# Replacements in a minibinder against a putative Se/S carrier protein

The target is a putative Se/S carrier protein-like domain-containing protein from [Clostridium] aminophilum.

Target sequence: MREKKDYIILTFSTTRSAMRFEAFAAENGIPGRTIPVPREISAGCGIAWRMDVGAYGEYRETIRSGGTAPEKVTAVKM

Starting binder sequence: GAKYSSEEYMMIFRVLANALLEAVEDDPELSREARDMINKYGRLLRKYRGDAEKAEEILREFLDEMAEFVKKNGYDEFAEIVEEFKKRVQ

In silico complex, binder last:
């Protein structure tokens, strides 16, 4: 494993909301992927969306306006 | 009845499968074994698409086999993740 990188982690209260977000991200070309919630983060449903910090900055408004808002947004190094 | 929809079980499966492949990516033999396990359970989940009770059963079996695999091969952090999901899907 090389040097850790900074990511933005979006967590969800339910598996259903994580599913809706994944579909929304695919529809809107939002970069990232689903991962199991890292141990550093208190988890809702146990599924999170991991994306690069820069990508989050670019897509933050789209995410906010899309009606699939994450429960929590956390910066982590991993 | 089943705790989640068939689609929700399939999402849990995909998330864990992708994470496992990432975890073992530097070991070709473990990568092959992980892919074989993932293909086996992925085929079963697709065969019973729409059947939440069957999907629950299949996912529980997948989680048991995955837990054994990661514990046997020393992936302790991943093993903790698997145990958490076993609790969630009871």
């Amino acid at each position: 494993m090389r040097e850790k990188k900074d990511y933005i982690i979006l967590t969800f209260s339910t598996t259903r909301s994580a599913m809706r977000f994944e579909a929304f991200a695919a529809e809107n070309g939002i970069p990232g992927r689903t991962i199991p919630v890292p141990r550093e983060i208190s988890a809702g449903c146990g599924i999170a969306w991991r994306m690069d910090v820069g990508a989050y900055g670019e897509y933050r408004e789209t995410i906010r306006s899309g009606g699939t808002a994450p429960e929590k947004v956390t910066a982590v190094k991993m | 009845g089943a705790k989640y929809s068939s689609e929700e079980y399939m999402m849990i499966f995909r998330v864990l499968a992708n994470a496992l492949l990432e975890a073992v990516e530097d070991d070709p033999e473990l990568s092959r074994e992980a892919r074989d396990m993932i293909n086996k359970y992925g085929r079963l989940l697709r065969k019973y698409r729409g059947d939440a009770e069957k999907a629950e059963e299949i996912l529980r079996e997948f989680l048991d086999e995955m837990a054994e695999f990661v514990k046997k091969n020393g992936y302790d952090e991943f093993a903790e993740i698997v145990e958490e999901f076993k609790k969630r899907v009871q």

Every structure and outcome here is a computer prediction, and no binding was measured.

## Trial 1: R14K

R14, in the binder's first helix, forms a salt bridge with target E22. Would you keep R14K or drop it?

Result: Drop it; predicted binding suffers. K14 makes no lasting contact, although binder M11 gains target T34. Arginine's longer reach and broader charged tip probably suit this bridge better.

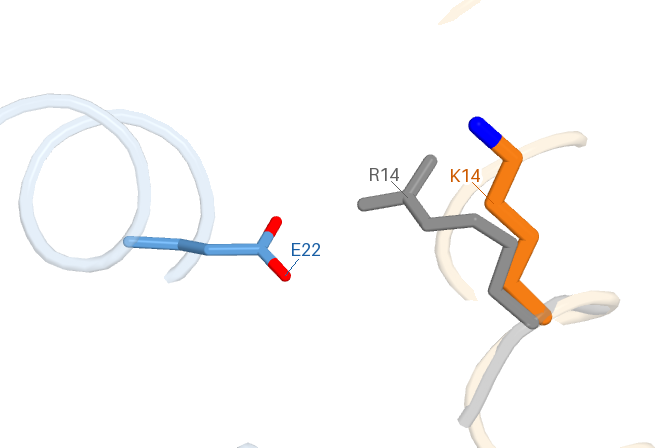
R14K beside target E22, with the old side chain gray, the new one orange and target residues blue. Each close-up shows one of several predicted models, with close polar atoms joined by dashes; only those that persist from model to model count as bonds in the text.

## Trial 2: N18E and R88L

Binder N18 grazes target R33, while R88, in the fourth helix, rests against target C45 and hydrogen-bonds to the G44 and C45 backbone. How would you describe the impact of N18E with R88L?

Result: Negligible, by prediction, so neither is kept. Both new residues only brush the target, which suggests R88's hydrogen bonds are dispensable.

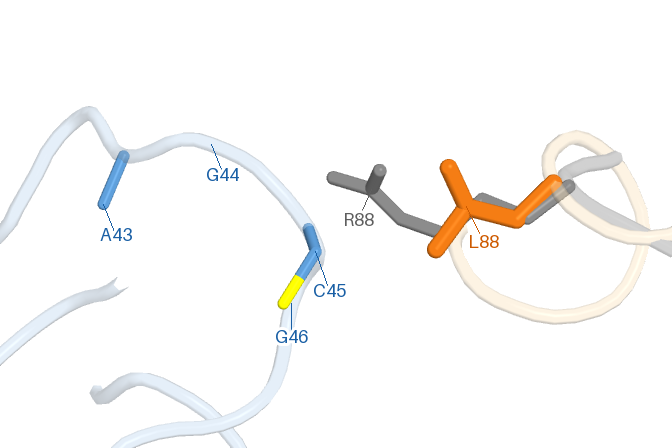
R88L with target A43, G44, C45 and G46.

## Trial 3: M11F

M11, in the binder's first helix, lies against target A18, M19, E22 and I47. Could you tell me whether M11F improves affinity?

Result: Yes, predicted affinity improves, and F11 is carried forward. It keeps those contacts and adds target T15 and T34. Binder I12 gains target T15 and binder V15 gains target T34, though binder E8 loses a backbone hydrogen bond to target R16. The broad ring probably fills this largely nonpolar patch better.

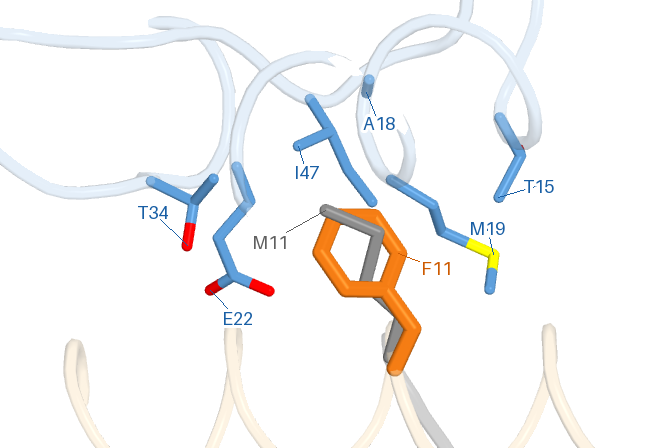
M11F among target T15, A18, M19, E22, T34 and I47.

## Trial 4: S31V

S31, in the binder's second helix, has no lasting contact with the target. Does S31V compromise binding?

Result: Yes, modelled binding is compromised, so S31 stays. V31 is also off the interface, so contacts offer no explanation. A branched side chain may suit this helix poorly.

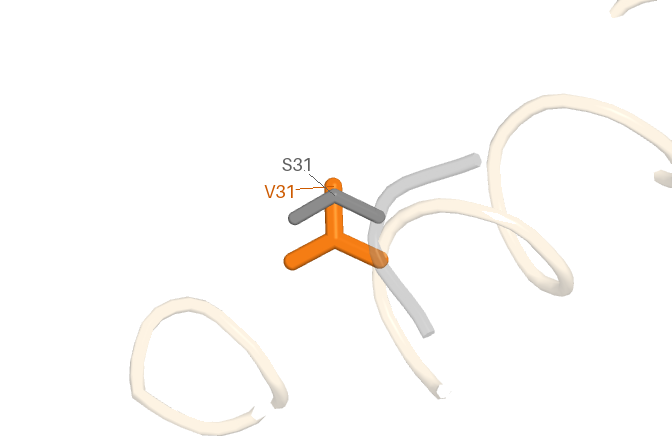
S31V, with no target residue near enough to draw.

## Trial 5: F11M, D51N and F85H

Binder F11 covers the patch around target M19 and I47, loop residue D51 is off the interface, and F85 meets target G46 and I47. Would you keep F11M, D51N and F85H together?

Result: Drop them; expected binding suffers. M11 misses target T15, T34 and I47, while H85 loses I47 but hydrogen-bonds to the G46 backbone. Undoing trial 3 is the likeliest cause.

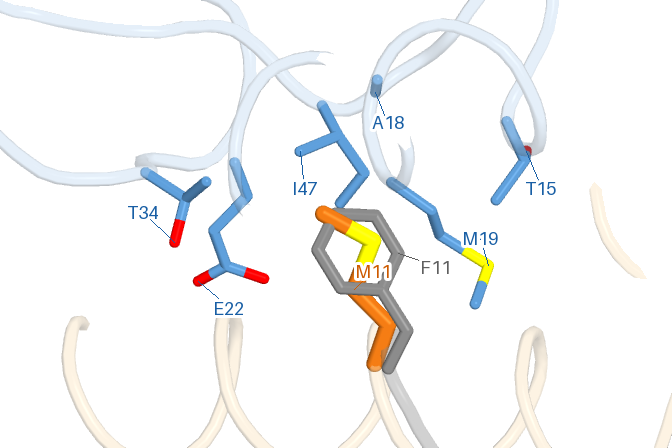
F11M among target T15, A18, M19, E22, T34 and I47.

## Trial 6: E25V

E25, in a binder loop, forms a salt bridge with target R2. How would you describe the impact of E25V?

Result: Negative, the prediction says, so E25 stays. V25 only skims R2, and binder F11 loses target E22. Valine cannot pair with a charge, which probably explains the decline.

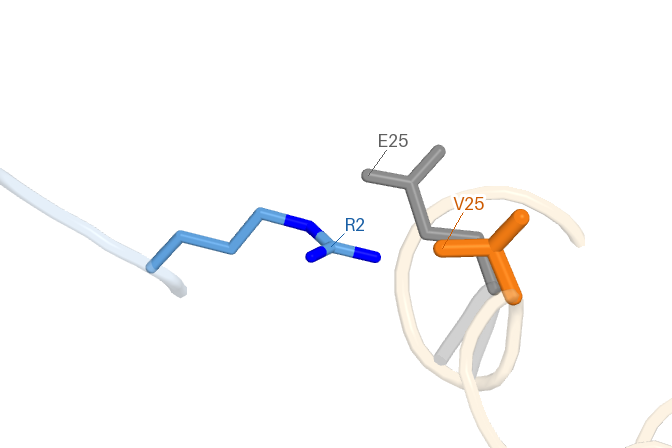
E25V beside target R2.

## Trial 7: A19S and D26E

Binder A19 sits against target P36, and loop residue D26 has no regular partner. Do A19S and D26E improve affinity?

Result: No, computed affinity is steady, and neither is kept. S19 still meets P36, and E26 grazes target R2. Both replacements are conservative, which may be why they are tolerated.

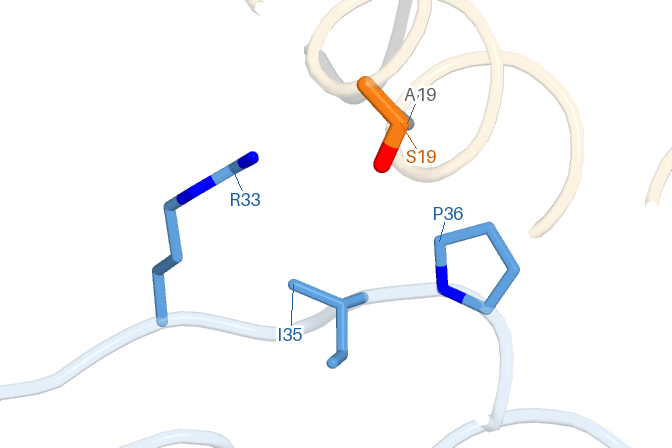
A19S with target R33, I35 and P36.

## Trial 8: M66E and F85E

M66, in the binder's third helix, is off the interface, while F85, in the fourth, touches target G46 and I47. Tell me if M66E with F85E compromises binding.

Result: It doesn't; predicted binding strengthens, and both are carried forward. E66 stays off the interface and E85 only brushes G46. Binder L16 gains target P36, and R88 hydrogen-bonds to the target A43 backbone. Those gains also appeared in trial 5, so contacts leave the improvement unexplained.

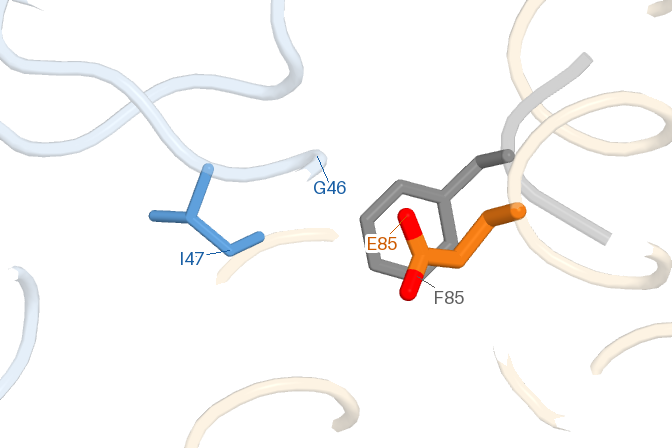
F85E beside target G46 and I47.

## Trial 9: E33Q, V70A and E85M

Binder E33 and V70 make no lasting target contact, and E85 skims target G46. Would you keep E33Q, V70A and E85M?

Result: Either way; predicted binding doesn't shift, and the best design so far stands. M85 rests against target G46 and I47, and binder R88 regains target C45. Nonpolar contact at 85 appears optional.

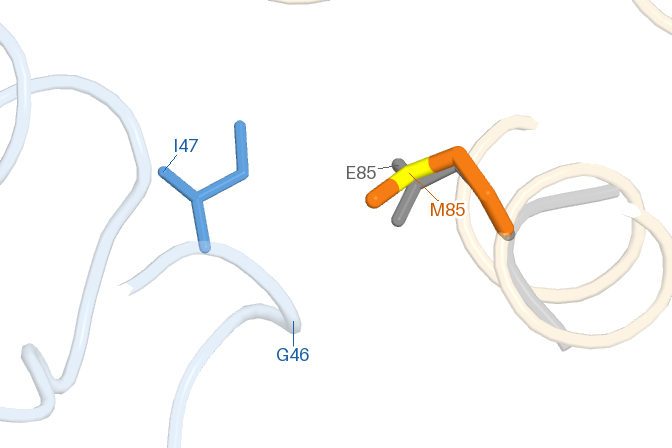
E85M beside target G46 and I47.

## Trial 10: E8I, L16F and E22R

In the binder's first helix, E8 touches target T15 and M19, L16 meets target P36, and E22 forms a salt bridge with target R50. What is the impact of E8I, L16F and E22R?

Result: Positive, by prediction, and all are carried forward. I8 adds contact with target R16, to which binder S5 now hydrogen-bonds. F16 keeps P36, while R22 gives up the bridge and lies against the like-charged target R33. Better nonpolar packing may be responsible, but no replacement is tested alone.

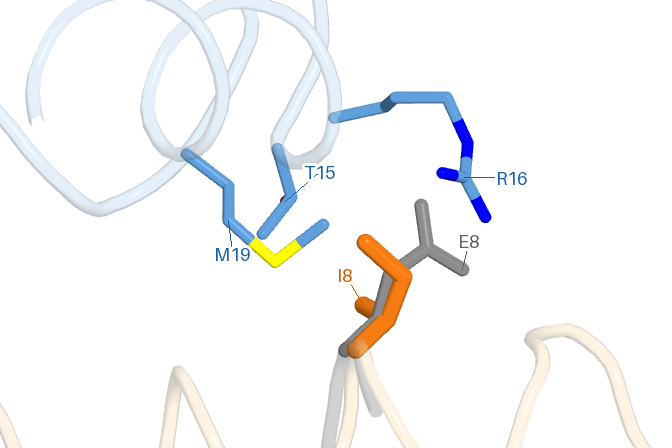
E8I with target T15, R16 and M19.

## Trial 11: I8S, F11K and E85F

Binder I8 and F11 together cover target T15 and M19, with F11 extending to I47, while E85 grazes target G46. Do I8S, F11K and E85F improve affinity?

Result: No, predicted affinity drops sharply, and the set is discarded. The binder has no reliable placement. Earlier designs tolerated F85, so the likelier cause is putting a small polar residue and a charge onto the nonpolar patch.

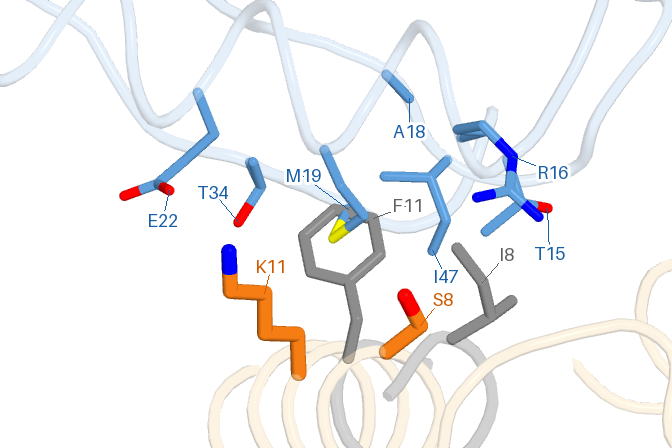
F11K and I8S with target T15, R16, A18, M19, E22, T34 and I47.

## Trial 12: V15N, E77L and R88F

Binder V15 nestles against target T34, I35, P36 and I47. Binder E77 touches target R39 near E40, and R88 meets target C45 and G46. Do V15N, E77L and R88F compromise binding?

Result: Yes, severely in the prediction, and none is kept. The docking becomes uncertain. Burying a polar amide at 15 is a plausible cause, though the other replacements may contribute.

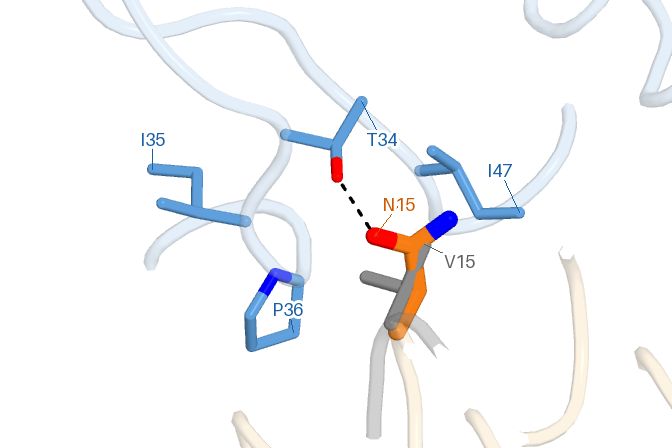
V15N with target T34, I35, P36 and I47.

## Trial 13: I8F and E80S

Binder I8 touches target T15, R16 and M19, and E80 forms a salt bridge with target R39. Would you keep I8F with E80S?

Result: Drop them; modelled binding suffers greatly. F8 retains only T15, and binder S5 and E7 lose their bonds to target R16. S80 hydrogen-bonds to R39 but carries no charge. An oversized ring, the lost charge pair or both could be responsible.

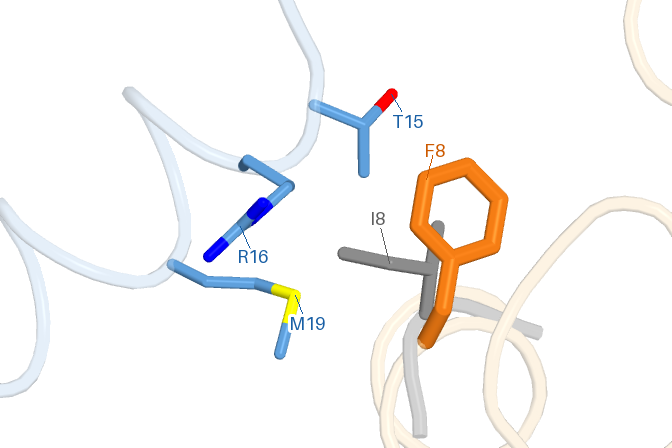
I8F with target T15, R16 and M19.

## Trial 14: F11L and I81V

Binder F11 spans target T15, A18, M19, T34 and I47, while I81 touches target P36 and R39. How would you describe the impact of F11L with I81V?

Result: Negative, as computed, so both are dropped. L11 keeps only M19, and V81 only R39. Target I47 loses binder I12 but gains F16. The smaller side chains probably leave gaps.

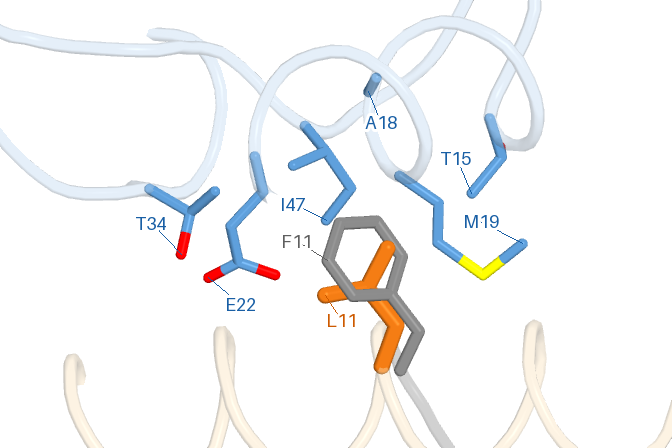
F11L among target T15, A18, M19, E22, T34 and I47.

## Trial 15: S5T and R22E

Binder S5 hydrogen-bonds to target R16, and R22 lies against target R33. Could you tell me whether S5T with R22E improves affinity?

Result: No, expected affinity is steady, and the best design so far stands. Binder E22 recovers its bridge to target R50, but T5 only brushes R16 and binder E7 loses its bridge there. The effects may cancel, or each may be small.

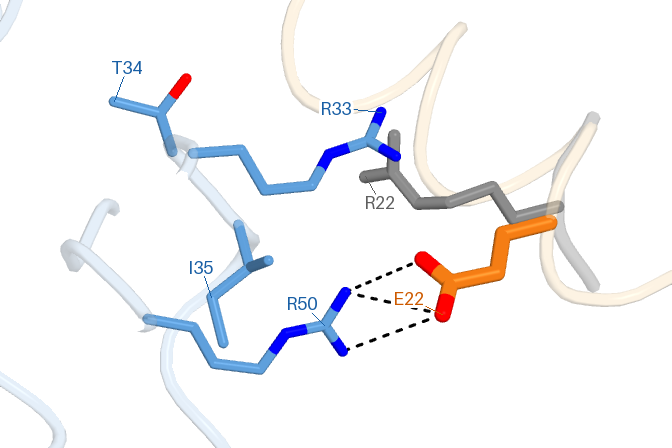
R22E with target R33, T34, I35 and R50.

## Trial 16: F11I, R22K and F78L

Binder F11 covers the patch around target M19, R22 touches target R33, and F78 grazes target P36. Tell me if F11I, R22K and F78L compromise binding.

Result: Yes, predicted binding falls steeply, and all are dropped. I11 holds only M19, while K22 and L78 have no lasting contact. Target R16 also loses binder S5 and E7. Losing the ring at 11 is again a suspect, though it is not isolated here.

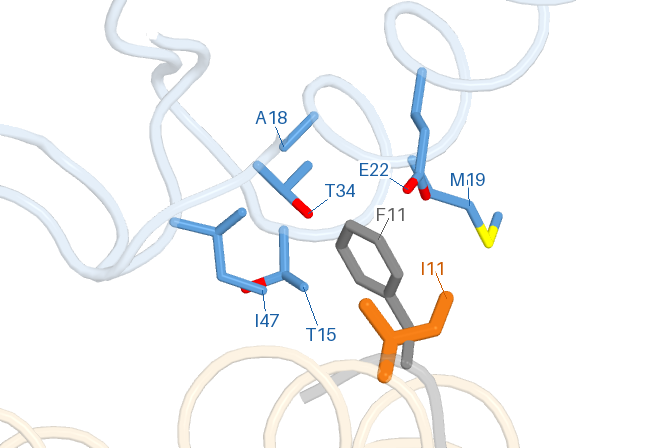
F11I among target T15, A18, M19, E22, T34 and I47.

## Trial 17: V15E and R88M

Binder V15 sits against target T34, I35, P36 and I47, and R88 against target C45 and G46. Would you keep V15E with R88M?

Result: Drop them; predicted binding suffers heavily, with no dependable docking. Position 88 tolerated leucine in trial 2, so a buried charge at 15 is the likelier problem.

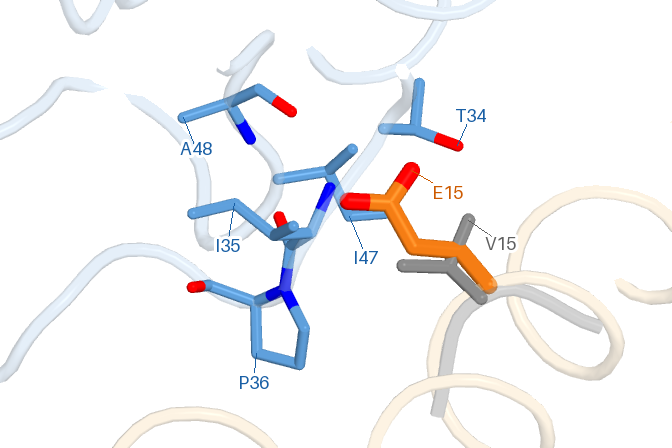
V15E, overlaid on the earlier design's pose, with target T34, I35, P36, I47 and A48.

## Trial 18: I81M and E85D

Binder I81 touches target P36 and R39, and E85 skims target G46. What is the impact of I81M with E85D?

Result: Strongly negative, by prediction, so neither is kept. The binder's placement is too uncertain for contacts to explain why. Methionine may fit poorly against P36, or aspartate may weaken the fourth helix.

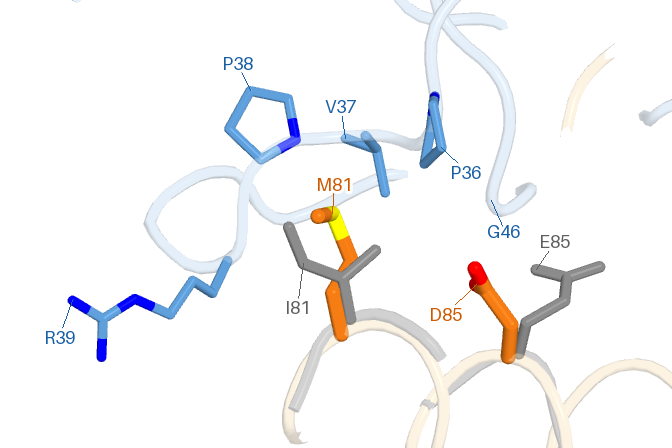
I81M and E85D, overlaid on the earlier design's pose, with target P36, V37, P38, R39 and G46.

## The final design

The best design comes from trial 10 and carries E8I, M11F, L16F, E22R, M66E and F85E. Its interface is confidently modelled, and it is predicted to bind far better than the start.

Final binder sequence: GAKYSSEIYMFIFRVFANALLRAVEDDPELSREARDMINKYGRLLRKYRGDAEKAEEILREFLDEEAEFVKKNGYDEFAEIVEEEKKRVQ

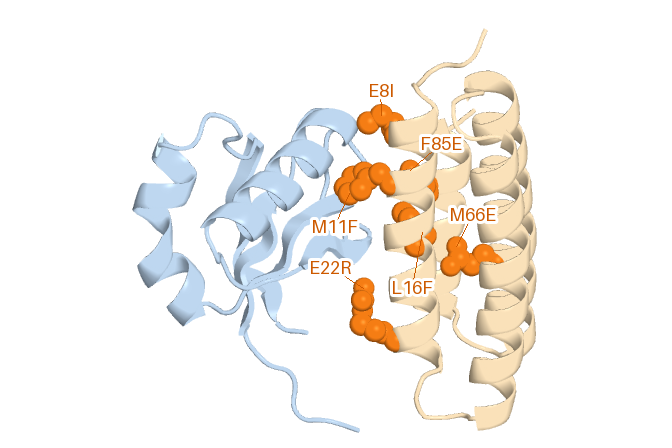
The final complex, with the target pale blue, the binder pale orange and side chains that differ from the start as orange spheres.

## What this target wants

The predictions favor a nonpolar face on the binder's first helix, covering target T15, A18, M19, T34, P36 and I47. Phenylalanine at binder position 11 has the clearest support. Designs with I8, V15 and I81 also fare best, though those positions were only changed alongside others.

Around that core, the predictions favor binder R14 pairing with target E22. They probably also favor acidic residues at binder 25 and 80, for target R2 and R39, though the E25 bridge is not seen in the final interface. Binder positions 22, 85 and 88 appear more forgiving.

The predictions argue against smaller or charged side chains at binder 11, polar ones at 15, and valine at 31, even though that position lies off the interface.